Student: A phenylalanine at the end of an exposed strand stands out in this site on acyl-coenzyme A thioesterase THEM4, from an unclassified Desulfotomaculum.

The target is: MEDRRNNLCIACSSSNPNGFHVEFKLQDNVCRAYFTAGENHQGRNGLMHGGLISTLLDEAMGQLLWSQNKIAVTAEMKISFSLPVSIGEKLLIEARETDSSRRLCKLSAAITLPDEKQAVTAEGKFLPAKLQ

The starting 73-residue minibinder is: DDDDDLDLPDAELFARYGQRFLALFLSAFGDLGADAEASVRFFEDDDTLKARVTRRWRDGGNWEEATSIVEVQ

Predicted starting complex, target first:
Amino acid sequence: MEDRRNNLCIACSSSNPNGFHVEFKLQDNVCRAYFTAGENHQGRNGLMHGGLISTLLDEAMGQLLWSQNKIAVTAEMKISFSLPVSIGEKLLIEARETDSSRRLCKLSAAITLPDEKQAVTAEGKFLPAKLQ
Amino acid sequence: DDDDDLDLPDAELFARYGQRFLALFLSAFGDLGADAEASVRFFEDDDTLKARVTRRWRDGGNWEEATSIVEVQ
């Protein structure tokens, strides 16, 4: 499916030539993956494009919700860029739920560089979808 | 409280615009360097999905900020 209005797997689609093809694993309520950006993810000067970084973090948080049998859409995303993310670095992506209410799920995610510094952090607010 | 204060769009409207979120994220969060922040908050206006995009960045020791509203197409 084929329904273009469902964006839950945009970044993970194996048929999308610009897809990340990232396998997320859930352990201890943390969604984790490793990812190494290639040249097709570059923004400027050998750096990963900030929009693609943001998409990757949004996907990590969404996958955590999927693992909890929650269908949700991004309502708000806040991202803080602290360190540059270079093409070719092996990145650790992690997402965790920080709070949840009846209407809104709040999650956080981060990208950690090989030297264990957090380069980018994100906070997302997700609206559970009611597909009727 | 802030959970109830959000003017959140209908999830069906979100599903209609799914692939276009990547383009919005590329625009909203592209080209920001270190010492930068950006946020995107989606809202519905007359059956149209829109986003408030706020970008903040540090330039010469000062924070700069820009806010815009964009239609999600």

How do they meet?

Tutor: That residue is target Phe81. The binder's first strand pairs with the target backbone from Ala75 to Phe81, while its first helix lies against target Gly51 through Asp58. All structures and outcomes here are computed rather than measured, with binding judged by a model's interface score. Each round makes swaps in the parent, the best binder so far.

Student: Round one is Phe25Met, in the helix, where the ring touches target Ser54, Thr55 and Asp58. What happens?

Tutor: It is predicted to be neutral, so the parent stays. Methionine keeps only Ser54, but binder Phe21 reaches target Asp58, perhaps compensating.

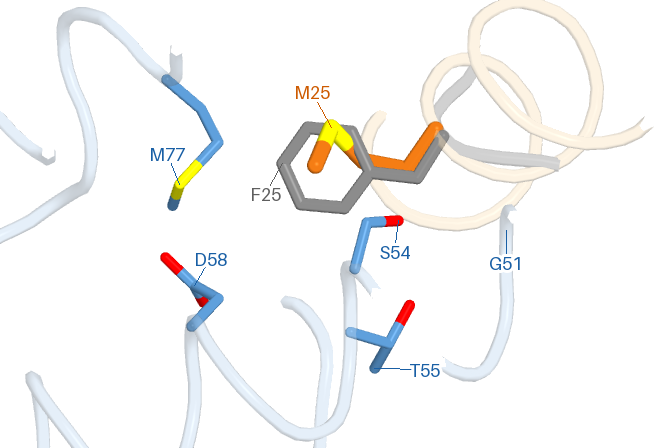
Phe25Met near target Ser54, Thr55 and Asp58, with the old side chain gray, the new one orange and target residues blue. Throughout, dashed lines are the polar contacts of just the one model drawn; the discussion ignores those that don't recur across predictions.

Student: What about Arg16Trp and Val40Met? The helix arginine has no steady partner, and the strand valine pairs with target Met77.

Tutor: The score is about level. Tryptophan finds no partner either, and the Met77 hydrogen bond survives, plausibly because it joins backbones.

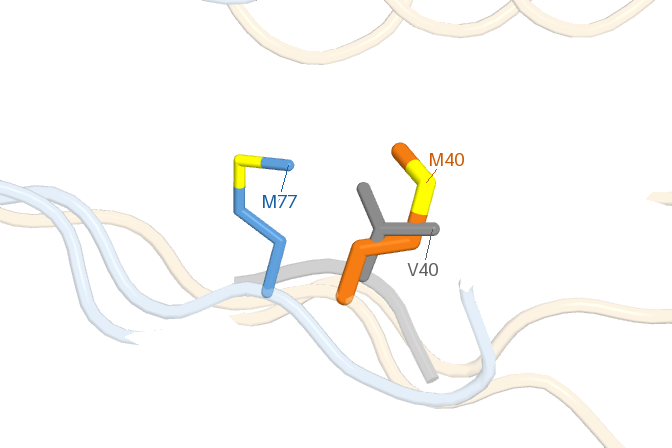
Val40Met beside target Met77.

Student: Next come Leu26Thr, Gly33Tyr and Ala36Leu. The helix leucine covers target His49, Gly51 and Leu52; the loop glycine grazes target Phe81, and the strand alanine pairs with it.

Tutor: Together they are predicted to be deleterious. Threonine retains only His49, tyrosine makes glancing contacts, and the pairing holds. Lost hydrophobic cover could explain it, though no swap is isolated.

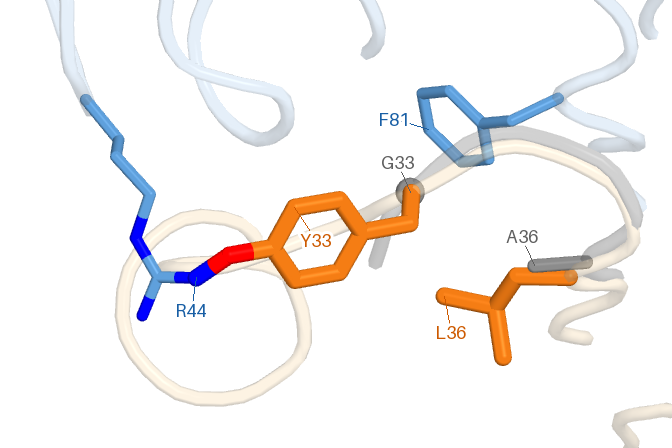
Gly33Tyr and Ala36Leu near target Arg44 and Phe81.

Student: And Asp2Arg, Leu32Ala and Phe42Leu? The aspartate is free, the loop leucine rests on target Phe81, and the strand phenylalanine on target Ala75.

Tutor: This design is inferior by the score. Alanine still meets Phe81, but binder Leu42 keeps only its backbone bond, and the pose shifts. Shrinking either hydrophobic side chain may loosen the fit.

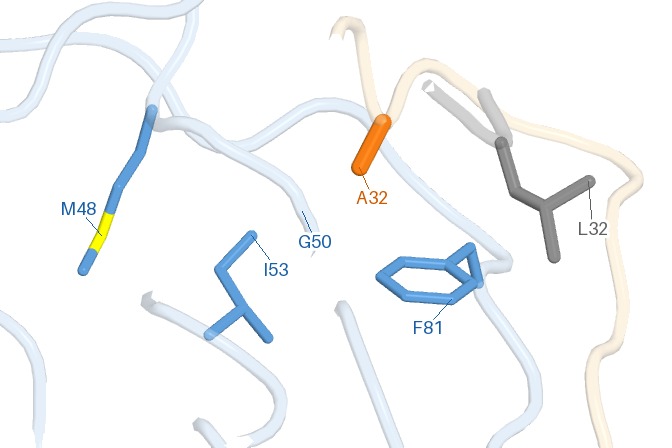
Leu32Ala near target Ile53 and Phe81, with the old binder laid onto the new pose.

Student: Round five changes the helix with Gly18Ala, Leu26Pro and Phe29Asn. On the target, the glycine skims Asn7 and Ile10, the leucine covers His49, Gly51 and Leu52, and the ring meets Ser54, Ile79 and Phe81.

Tutor: The set is predicted to be strongly deleterious. The binder moves, and none of the new residues holds a contact. Proline probably disrupts the helix, while polar asparagine is a poor substitute for a large hydrophobic ring.

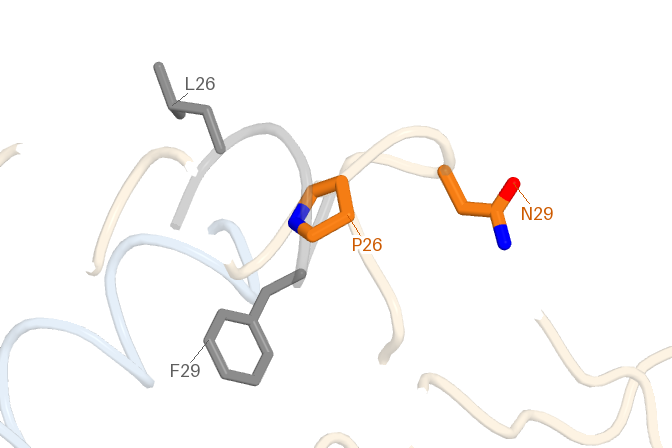
Phe29Asn and Leu26Pro, with the old binder laid onto the new pose.

Student: How do Leu8Asn, Ala15Pro and Gln19Glu fare? The loop leucine brushes target Ala75, Leu104 and Leu127; in the helix, the alanine is free and the glutamine grazes target Ile10.

Tutor: They come out neutral by the score. The pose shifts and proline meets target Arg4, while the other two remain peripheral.

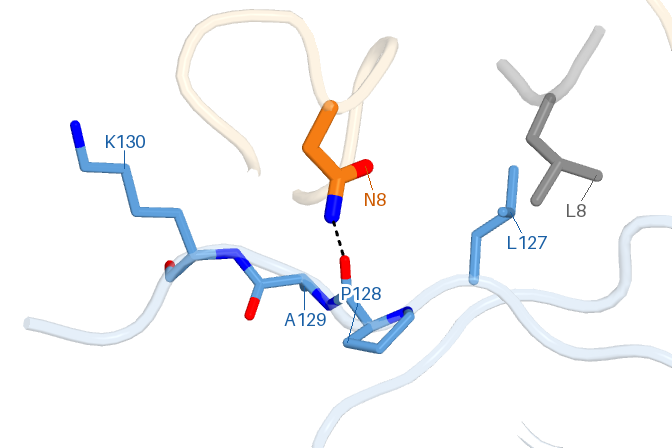
Leu8Asn near target Leu127 and Ala129, with the old binder laid onto the new pose.

Student: What of Phe14Leu, Ala15Pro and Arg16Glu? Of these helix residues, only the phenylalanine touches the target, at Val73 and Thr74.

Tutor: Again the prediction is neutral. Leucine keeps Val73, and binder Leu8 gains target Leu104, possibly offsetting the loss of Thr74.

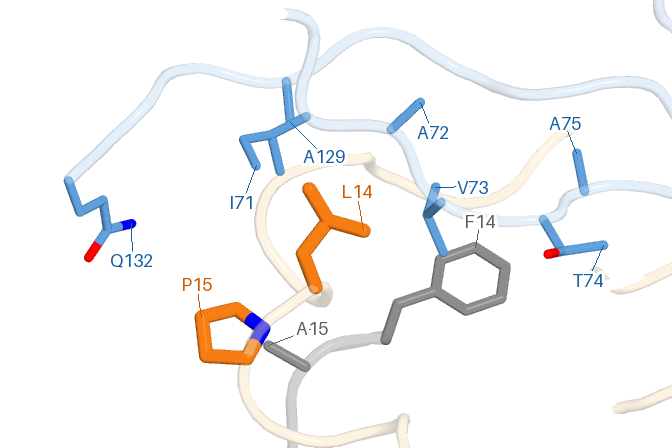
Phe14Leu and Ala15Pro near target Val73, Thr74 and Ala129.

Student: Round eight combines Phe14Leu with Val40Leu, starting from those same ring contacts and the valine's bond to target Met77.

Tutor: This pair is superior by the score and enters the parent. In a shifted pose, binder Leu14 meets target Val73 and Ala75, while binder Leu40 keeps the backbone bond. The helix may sit better, but neither swap earns sole credit.

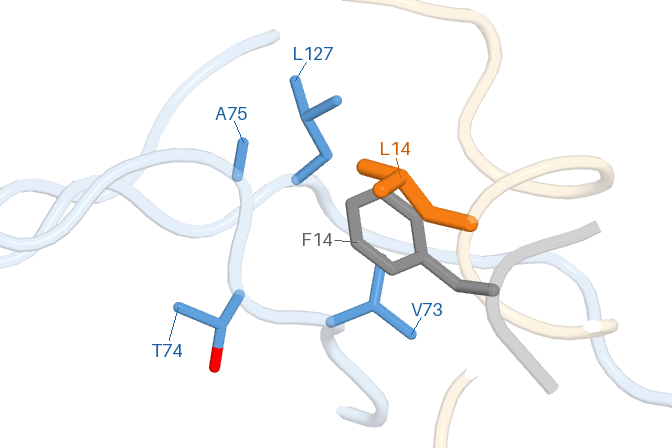
Phe14Leu near target Val73, Thr74 and Ala75.

Student: And Ser39Thr, where the strand serine lies against target Lys78?

Tutor: It is predicted to be neutral. Threonine suits strands and also reaches target Glu76, yet the extra contact brings no clear gain.

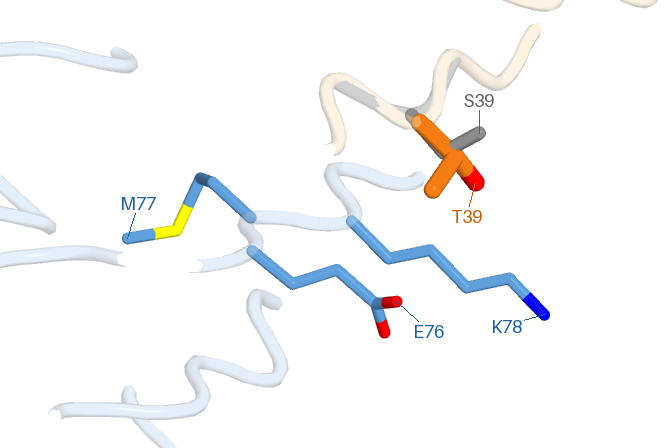
Ser39Thr beside target Glu76 and Lys78.

Student: Then Phe21Val and Leu26Ile? In the helix, the ring touches target Thr74, and the leucine target Gly51 and Leu52.

Tutor: The score hardly moves. Valine loses contact and isoleucine only skims the surface, so the contacts don't explain this tolerance.

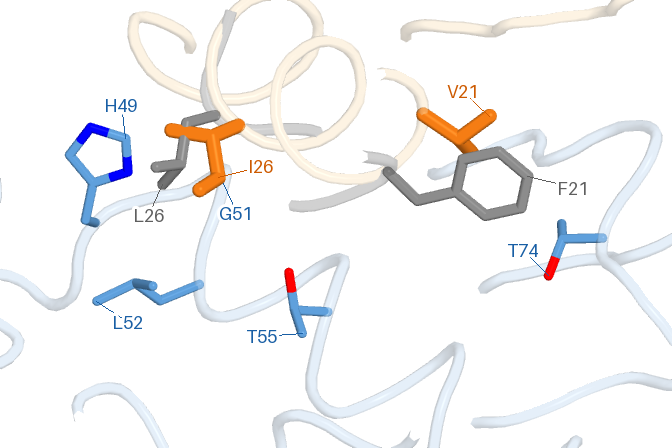
Leu26Ile and Phe21Val near target Gly51, Leu52 and Thr74.

Student: Phe25Met returns, with the ring now against target Thr55 and Asp58.

Tutor: This time it is predicted to be beneficial and is kept. Methionine meets target Ser54, binder Phe21 reaches target Asp58, and binder Tyr17 hydrogen-bonds to the backbone of target Thr74. The same swap is neutral in round one, so the flexible chain's value seems to depend on the two leucine swaps.

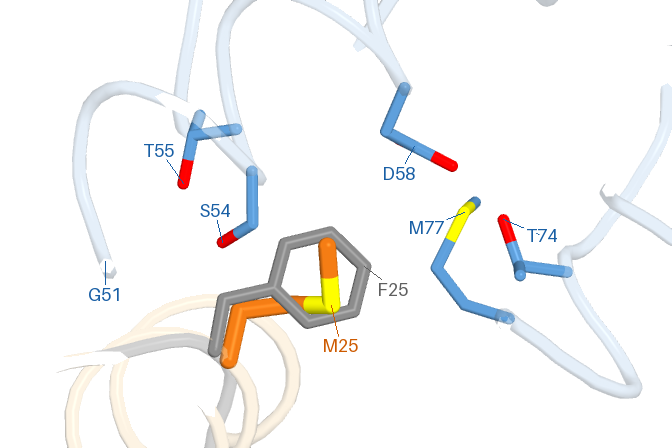
Phe25Met near target Ser54, Asp58 and Met77.

Student: What about Tyr17Gln and Leu40Ile, at residues bonded to the backbones of target Thr74 and Met77?

Tutor: They are neutral by the score. Both bonds persist, glutamine's amide apparently standing in for the tyrosine hydroxyl.

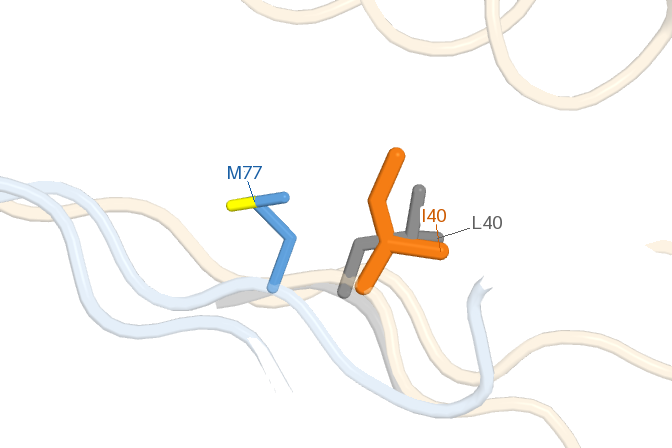
Leu40Ile beside target Met77.

Student: Next are Asp7Glu, Leu22His and Gly33Thr. The loop aspartate is free, the helix leucine touches target Thr55, and the glycine grazes target Phe81.

Tutor: The design roughly ties with the parent by the score. Histidine adds a hydrogen bond to target Asp58, and threonine reaches target Leu47. Losses elsewhere, including binder Tyr17's bond, may cancel these gains.

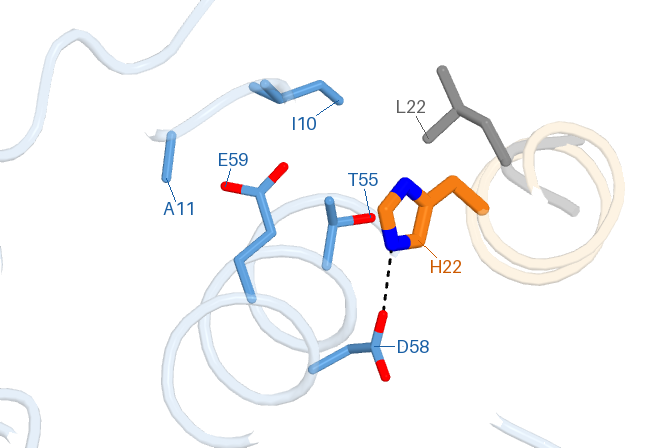
Leu22His near target Thr55 and Asp58.

Student: And Leu8Asn alone, now that the leucine rests on target Ala75?

Tutor: It is inferior by the score. Asparagine lies against target Leu127 instead, binder Tyr17 loses its bond, and binder Phe29 leaves target Met77. Leucine may steady this particular parent, since the swap is tolerated in round six's different setting.

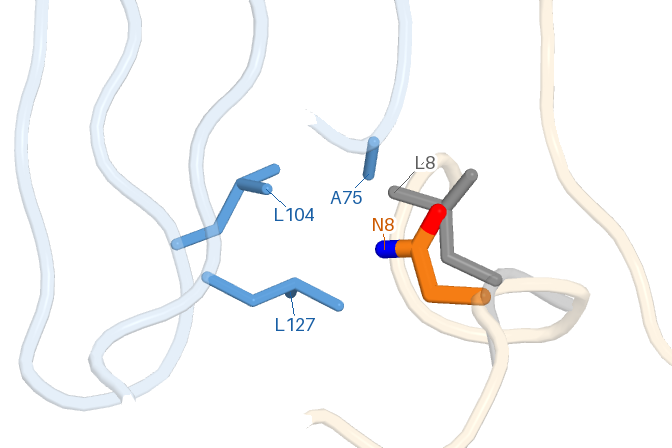
Leu8Asn near target Ala75, Leu104 and Leu127.

Student: Round fifteen brings Tyr17Met, Gly18Ala and Phe21Thr to the helix. The tyrosine bonds to target Thr74, the glycine is free, and the phenylalanine touches target Asp58 and Thr74.

Tutor: The trio is predicted to be beneficial and is carried forward. Methionine settles on target Val73, while alanine and threonine make only light contact. The pose shifts, binder Leu6 and Pro9 reach target Leu127, and that proline forms a backbone bond with target Lys130. This new seating may help, as may alanine's preference for helices, but the contributions can't be separated.

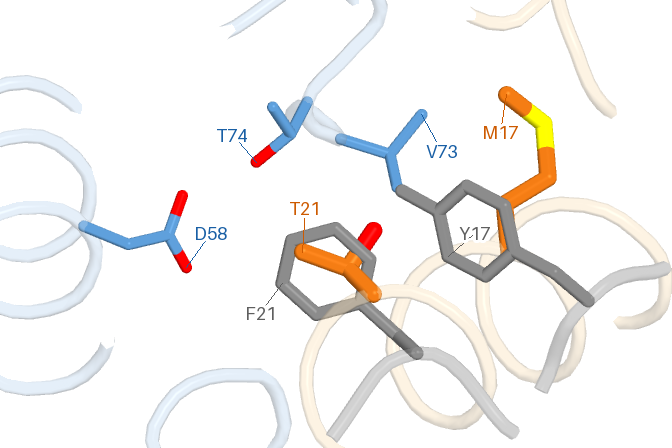
Tyr17Met and Phe21Thr near target Asp58, Val73 and Thr74.

Student: What does Leu32Trp do, where the loop leucine leans on target Phe81?

Tutor: It is far inferior by the score. Tryptophan still touches Phe81, while binder Pro9 loses target Leu127. The contacts hardly explain so large a drop, though the indole may be too bulky here.

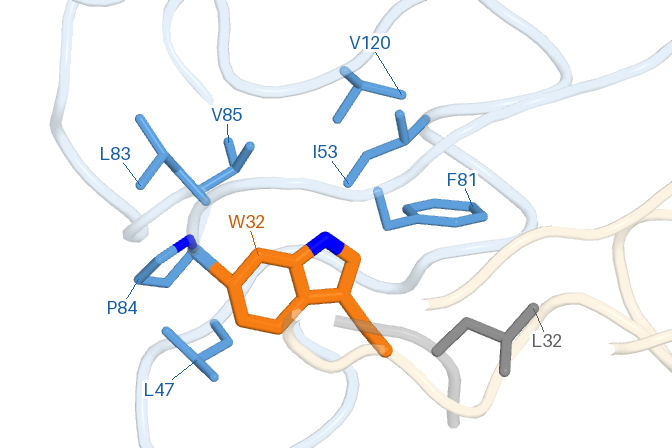
Leu32Trp near target Leu47, Ile53 and Phe81.

Student: How about Gln19Arg and Gly33Thr? The glutamine has no steady partner, and the glycine brushes target Phe81, Leu83 and Pro84.

Tutor: The predicted effect is neutral. Arginine stays free and threonine again finds target Leu47, apparently a contact of little value.

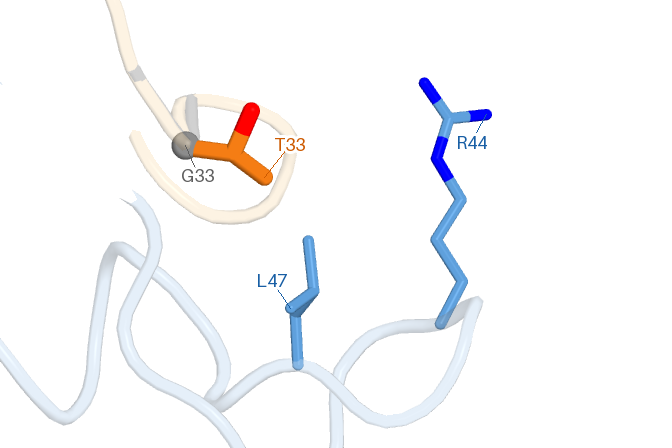
Gly33Thr near target Arg44 and Leu47.

Student: And Asp7Glu, Leu22His and, in the second strand, Thr48Arg? Only the leucine touches the target, at Thr55.

Tutor: By the score, little changes. Histidine adds target Cys9 and again bonds to target Asp58, but binder Pro9 loses its backbone bond, perhaps an even trade.

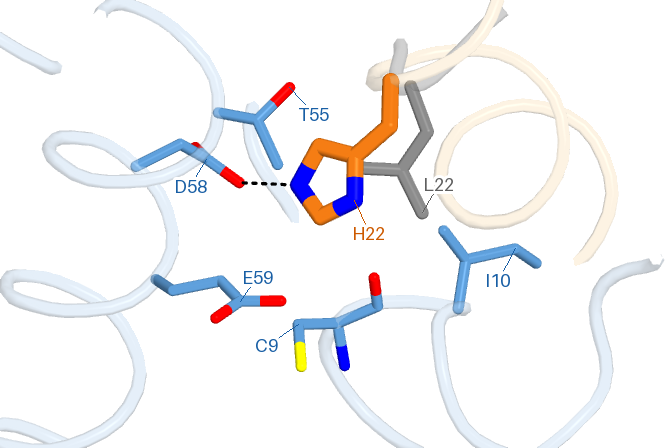
Leu22His near target Cys9, Thr55 and Asp58.

Student: What of Leu40Ile alone, at the pairing with target Met77?

Tutor: It is predicted to be neutral. The backbone bond remains, as it does with every side chain tried there.

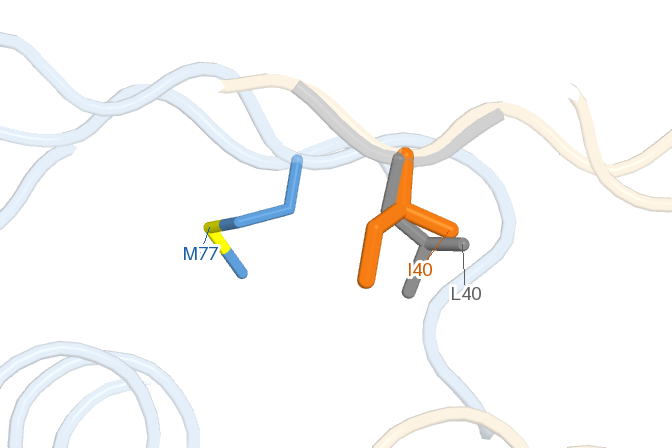
Leu40Ile next to target Met77.

Student: Which design is best overall?

Tutor: The parent from round fifteen, carrying Phe14Leu, Tyr17Met, Gly18Ala, Phe21Thr, Phe25Met and Val40Leu. It is far superior to the start by the score, and its interface is predicted with confidence.

Its sequence is: DDDDDLDLPDAELLARMAQRTLALMLSAFGDLGADAEASLRFFEDDDTLKARVTRRWRDGGNWEEATSIVEVQ

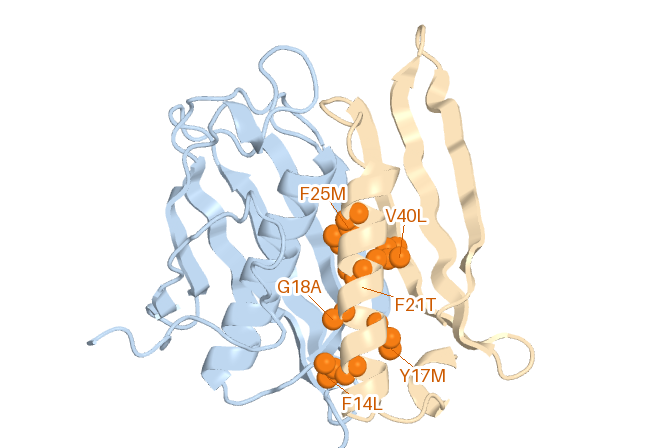
The whole final complex, with the target pale blue, the binder pale orange and side chains that differ from the start as orange spheres.

Student: So what does this target want from a binder?

Tutor: The predictions favor a strand, binder Asp35 to Phe42, paired with the target backbone from Phe81 to Ala75. Beside it they favor a helix with medium-sized hydrophobic side chains: binder Leu14 and Met17 on target Val73, and binder Met25 against target Ser54, Asp58 and Met77. These succeed in combination, so judge them in context.

They also favor keeping binder Leu32 against target Phe81, and leucine at binder position 8. Binder Leu26 over target Gly51 and Leu52, binder Phe29 on target Ile79 and binder Phe42 on target Ala75 look worth keeping too, though that evidence comes from grouped swaps. Avoid tryptophan at binder position 32, and probably proline or small polar residues at 26 and 29. Extra contacts from binder positions 22, 33 and 39 bring no clear predicted benefit.